Designing a minibinder against a fungal cytochrome b5 domain protein

The surface our binder covers is a patch of helices and loops, with aromatic, polar and acidic side chains, on a fungal cytochrome b5 heme-binding domain-containing protein. The binder has 94 residues and meets this target mainly with its second and third helices.

The target sequence: MEDRLLRQWNDWFPASAVDLSPSDLALYSGEDQTRPIYLGIDGEVFDVTSSKRMYGPGGAYHCFAGRDAARAFVTGCFETHLTHDLRGLSPTDLEGLAAWKTFFRTHQKYRRVGRVKNPTIHADIPIPKPCKPVVPVDVADTQKPLPVIQTQ

The starting binder: SLKKEARRILKEFKEVLEQLDDLDLDEDDKKELEFFKNAFRHFRRKLNDPDITKEQFKFFLGMLEEMFEHFEDWLARMRRKDKKKKDKKDKDKD

Every complex here is a computed model, and every binding outcome is predicted from such models rather than measured. We compare each variant with the reference, the best design so far, beginning with the starting binder. All swaps are in the binder.

Met63, on the third helix, rests against the target's Trp100. Can we swap methionine 63 to glutamine without worrying about losing binding? Yes, binding is predicted to improve. Gln63 keeps that contact and, as the pose shifts, hydrogen bonds to the backbone of the target's Phe73, while its own backbone bonds to the target's Tyr61. An amide probably suits this spot because it can both pack and satisfy a polar backbone group. This variant becomes the reference.

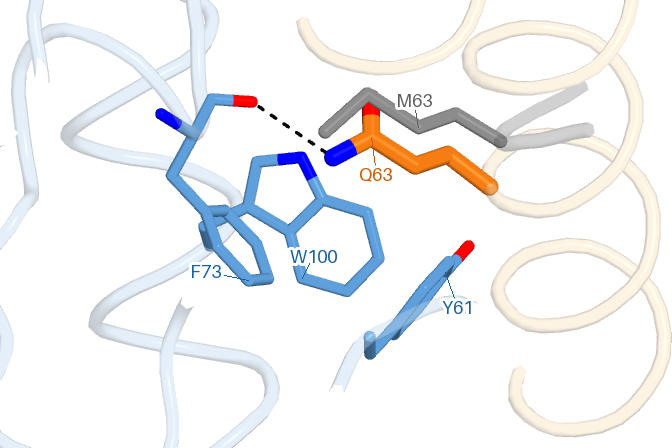
Methionine 63 to glutamine, with the old side chain gray, the new one orange, and the target's Tyr61, Phe73 and Trp100 blue. Only one of the repeated predictions is pictured each time, with dashes for its possible hydrogen bonds; the text goes by what most predictions agree on, which may be fewer bonds.

One turn away, Phe59 nestles among the target's Tyr61, Phe64, Phe73, Gly76 and Phe78. Will the target be bound less tightly after we swap phenylalanine 59 to leucine? Yes, far less tightly, the prediction says. Leucine reaches most of the same neighbors but loses Phe73. A branched side chain is probably a poor substitute for a flat ring among so many aromatics.

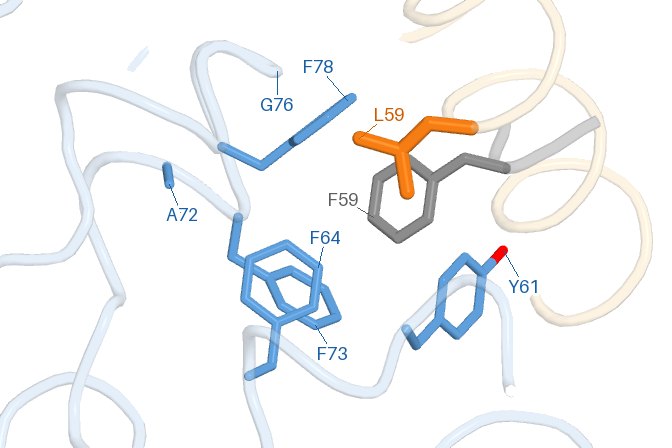
Phenylalanine 59 to leucine, among the target's Tyr61, Phe64, Phe73 and Phe78.

Return to Gln63, with its hydrogen bonds to the target's Tyr61 and Phe73. Does the glutamine 63 to isoleucine variant still hold on as well? No, its predicted hold is much weaker. Isoleucine still touches the target's Trp100, but the bonds vanish and the pose moves, suggesting that packing alone is not enough here.

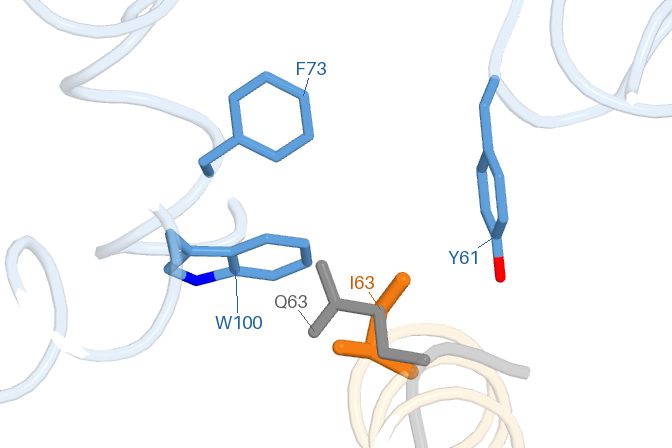
Glutamine 63 to isoleucine, beside the target's Tyr61, Phe73 and Trp100.

Farther along the third helix, Arg77 just grazes the target's Gln108. Is arginine 77 to lysine likely to strengthen binding? No, the swap is predicted to be neutral, and the reference stands. Lysine finds no lasting partner, and although the pose shifts, there is probably little to lose at this fringe.

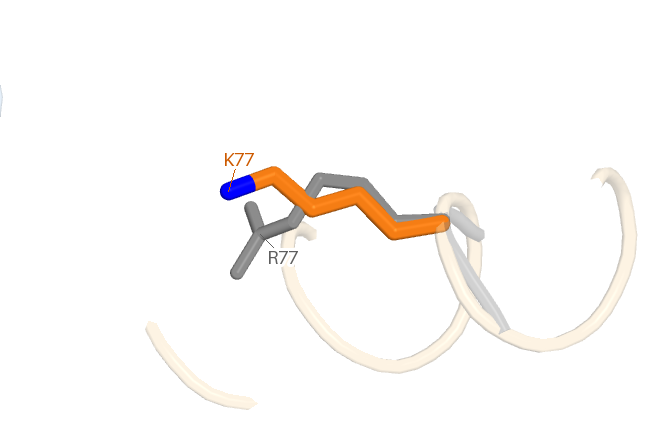
Arginine 77 to lysine, with the old binder laid onto the new pose and no target residue close enough to draw.

Leu33, on the second helix, has no regular contact with the target. Can we order leucine 33 to tyrosine without fear of losing binding? Yes, binding is expected to hold steady. Tyrosine does not engage the target either, which probably explains the tie, though some contacts elsewhere come and go. We keep leucine.

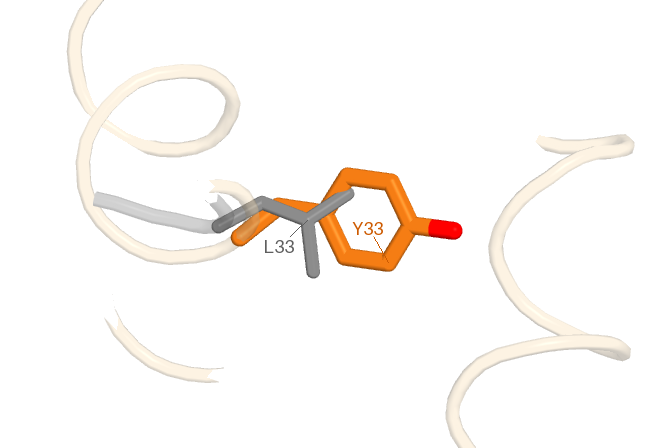
Leucine 33 to tyrosine, with no target residue near enough to show.

Phe60, on the third helix, lies over the target's Val74, Thr75 and Gly76. Will the grip loosen after phenylalanine 60 to methionine? Yes, modelled binding is weaker. Of those neighbors methionine keeps only Gly76, the pose shifts, and the binder's Phe59 loses the target's Phe73. The cost may come from giving up contact around Phe73 and Val74 with nothing there to replace it.

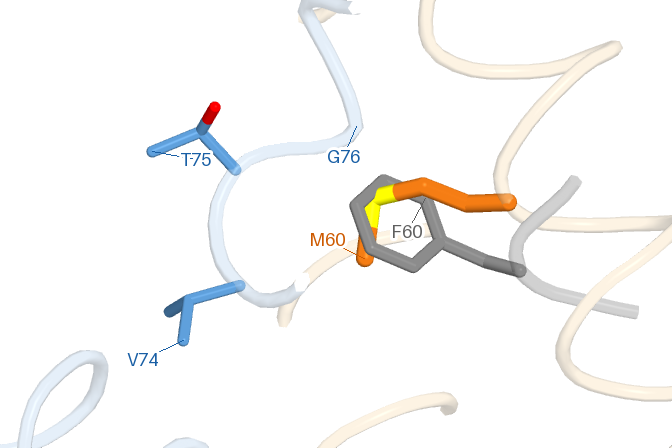
Phenylalanine 60 to methionine, next to the target's Val74, Thr75 and Gly76.

From the second helix, Phe43 leans on the target's Trp100. Does the phenylalanine 43 to tryptophan variant hold the target as well as before? No, it is predicted to hold far less well. The larger ring still meets Trp100, but the binder moves: its Met67 leaves Trp100, and its His42 leaves the target's Thr92 and Asp93. The extra bulk plausibly disturbs how both helices sit.

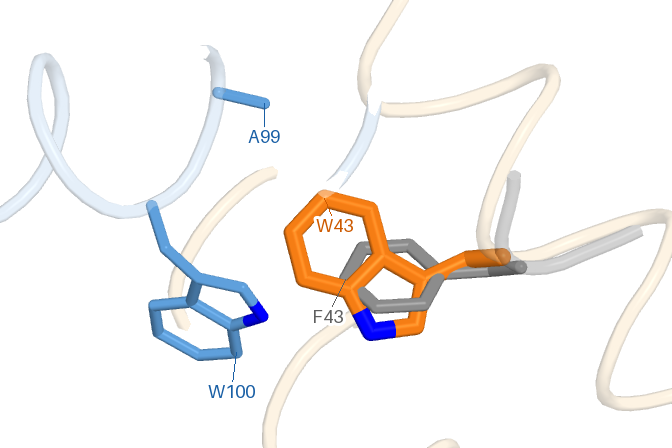
Phenylalanine 43 to tryptophan, by the target's Ala99 and Trp100.

On the same helix, Phe35 touches the target's Thr102. Is phenylalanine 35 to methionine likely to strengthen binding? Yes, by prediction it is. Methionine keeps Thr102 and adds the target's Ala99, perhaps because a flexible chain follows this helical surface better than a rigid ring. Met35 joins Gln63 in the reference.

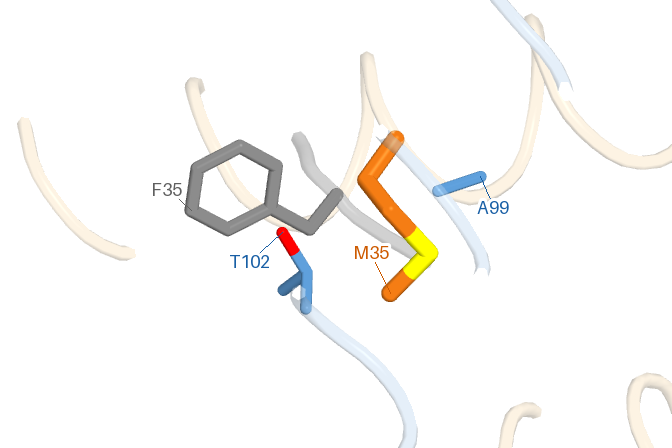
Phenylalanine 35 to methionine, alongside the target's Ala99 and Thr102.

Now take phenylalanine 43 to leucine, glutamine 56 to phenylalanine, glutamine 63 to tyrosine and glutamate 66 to glutamine together. On the target, Phe43 touches Trp100, Gln56 bonds to the Gly76 backbone, Gln63 engages Tyr61, Phe73 and Trp100, and Glu66 meets Phe103 and Tyr110. Can we order this set without risking binding? No, predicted binding drops sharply. Leu43 stays on Trp100, Phe56 lies against Gly76, Cys77 and Cys131, and Gln66 moves to Met54. Tyr63 packs among the target's aromatics and bonds to its Tyr55, but gives up the bond to the Phe73 backbone. That loss may contribute, though we cannot blame any single swap.

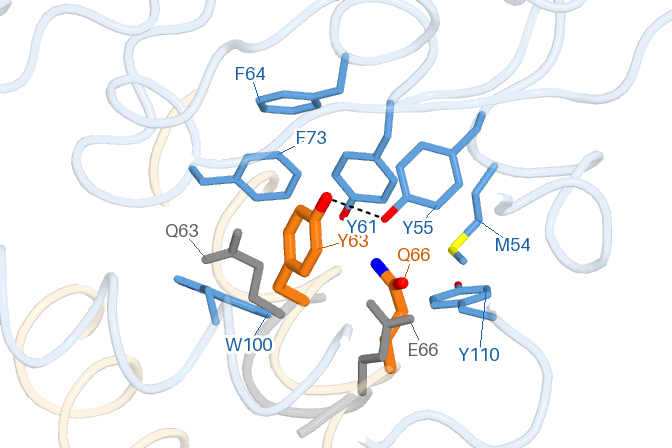
Glutamine 63 to tyrosine and glutamate 66 to glutamine, with target residues including Met54, Tyr55, Phe73, Trp100 and Tyr110.

Consider glutamate 32 to methionine, arginine 41 to tyrosine, lysine 46 to arginine and phenylalanine 60 to serine. On the second helix, Glu32 brushes the target's Thr106, while Arg41 and Lys46 form salt bridges with its Glu95 and Asp93. Phe60 covers the target's Val74 through Gly76. Will the target be bound less tightly? No, more tightly, according to the prediction, and this variant becomes the reference.

Met32 settles on Thr106, Tyr41 has no lasting partner, and Ser60 only skims Gly76. The salt bridges are gone, but Arg46 now hydrogen bonds to the target backbone at Phe73 and Val74 and rests against Val74. Arginine's long reach may make up for the missing ring on this stretch, although no swap is tested alone.

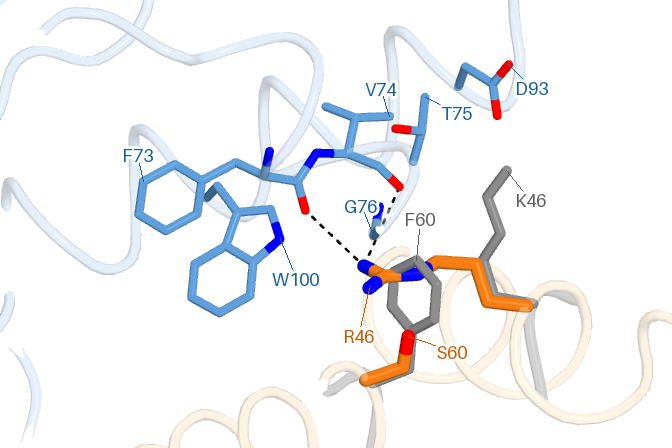
Lysine 46 to arginine and phenylalanine 60 to serine, near the target's Phe73, Val74, Gly76 and Asp93.

Next come methionine 32 to leucine, arginine 45 to histidine, glutamine 56 to methionine and glutamate 66 to methionine. On the target, Met32 touches Thr106, Arg45 bonds to the Thr92 backbone, Gln56 grazes Cys131 and the loop from Gly76 to Glu79, and Glu66 now rests on Met54. Does this variant hold on as well? Yes, about equally in the prediction, so the reference stays. Leu32 skims Thr102 and Thr106, His45 touches Thr92 without the bond, Met56 meets Cys131, and Met66 spreads over Met54, Tyr61, Trp100 and Phe103. Gains and losses may cancel.

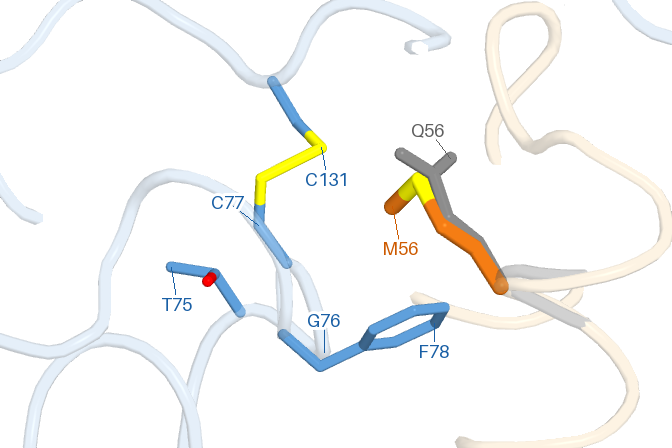
Glutamine 56 to methionine, with the old binder laid onto the new pose, near the target's Gly76, Cys77, Phe78 and Cys131.

Suppose methionine 32 to leucine and glutamate 66 to methionine come instead with phenylalanine 59 to leucine and glutamate 65 to lysine. Met32 and Glu66 touch the target's Thr106 and Met54, Phe59 sits in its aromatic cluster, and Glu65, on the third helix, has no regular partner. Is this likely to strengthen binding? No, it is predicted to weaken it greatly. The binder adopts a different pose, with Leu59 out on the target's Cys131 and Met66 among its Tyr61, Phe64, Phe73 and Trp100. Leu32 meets the target's Phe103 and Thr106, and Lys65 brushes its Tyr61. Leu59 is the natural suspect, since it also does badly alone.

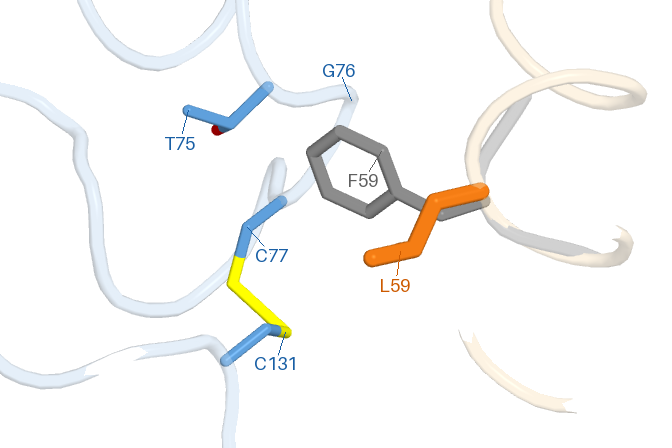
Phenylalanine 59 to leucine, with the old binder laid onto the new pose, beside the target's Thr75, Gly76, Cys77 and Cys131.

Asp94, at the binder's very end, makes no stable contact. Can we order aspartate 94 to asparagine without worry? Yes, predicted binding is about the same. Asparagine is equally unengaged, so this charge probably matters little, and the reference is unchanged.

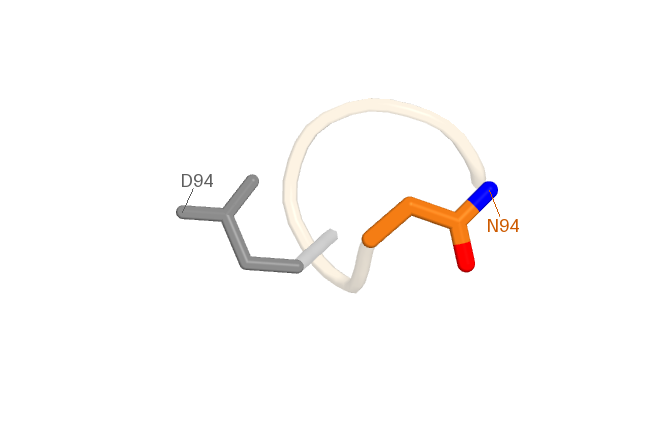
Aspartate 94 to asparagine, with the old binder laid onto the new pose and no target residue within drawing range.

Phe59 now contacts the target's Tyr61, Cys63, Phe64, Gly76 and Phe78. Will the target be held less tightly after phenylalanine 59 to glycine? Yes, computed binding falls. The backbone bond to Tyr61 survives, but the ring's packing is gone, which is the likely cause. The drop is milder than with leucine, though the references differ, so lost bulk may not be the whole story.

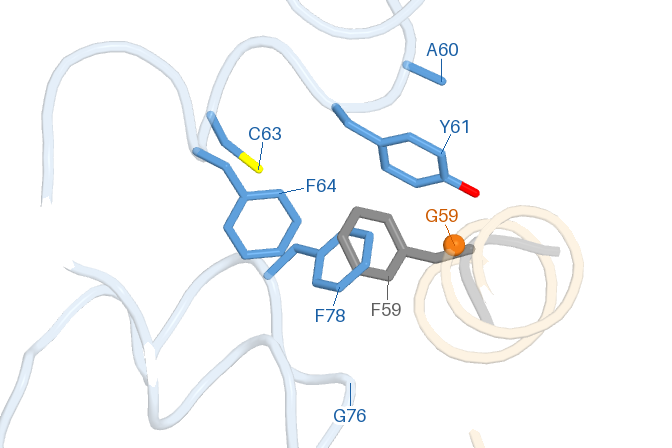
Phenylalanine 59 to glycine, amid the target's Tyr61, Cys63, Phe64 and Phe78.

Take arginine 45 to asparagine, phenylalanine 59 to tryptophan, glutamine 63 to valine and methionine 67 to valine. On the target, Arg45 holds Thr92, Phe59 and Gln63 engage the aromatic cluster, and Met67 lies on Trp100 and Phe103. Does this variant still hold on as well? No, its predicted binding is far poorer. It cannot be placed reliably on the target, so there are no new contacts to explain the result.

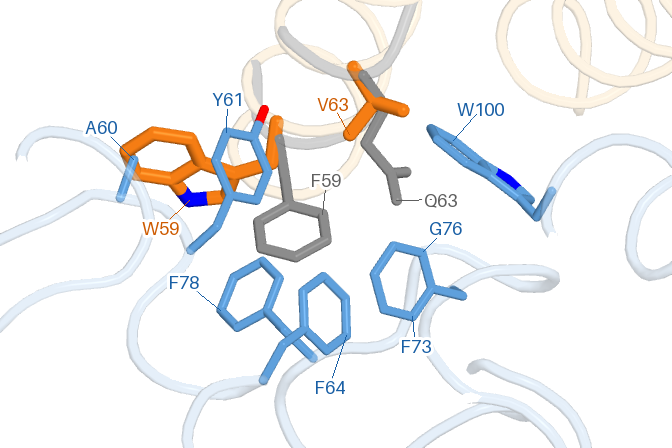
Phenylalanine 59 to tryptophan and glutamine 63 to valine, laid onto the earlier design's pose, with the target's Tyr61, Phe64, Phe73, Phe78 and Trp100.

The best design overall therefore carries Met32, Met35, Tyr41, Arg46, Ser60 and Gln63, and it is predicted to bind far better than the start.

Its sequence: SLKKEARRILKEFKEVLEQLDDLDLDEDDKKMLEMFKNAFYHFRRRLNDPDITKEQFKFSLGQLEEMFEHFEDWLARMRRKDKKKKDKKDKDKD

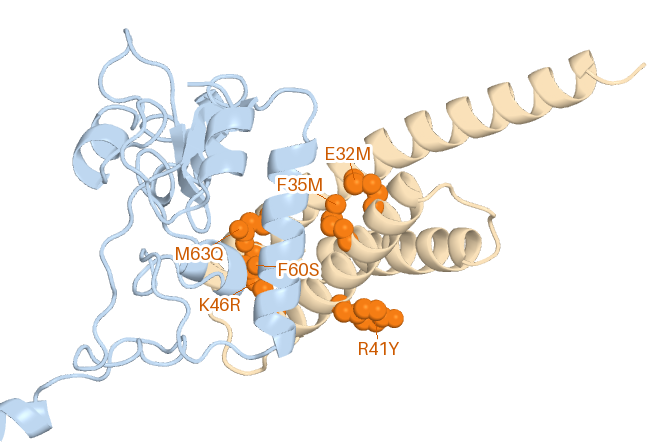
The whole final complex, with the target pale blue, the binder pale orange, and side chains that differ from the start as orange spheres.

So what does this target want? On the binder's third helix, the predictions favor phenylalanine at 59 for the aromatic cluster and glutamine at 63 to reach the target's Phe73 backbone. Met67 and His70 extend the interface over the target's Phe103, though neither is tested alone. On the second helix, they favor phenylalanine at 43 against the target's Trp100 and flexible methionine at 35 against its Ala99 and Thr102. Arginine at 46, bonding to the target's backbone, is favored as part of a set with Met32, Tyr41 and Ser60.

The predictions argue against leucine or glycine at 59, isoleucine at 63, tryptophan at 43, and giving up contact near the target's Val74 without a replacement. They show little to gain from the swaps at 33, 77 and 94, and on the whole they favor close-fitting nonpolar side chains alongside hydrogen bonds to the target's backbone.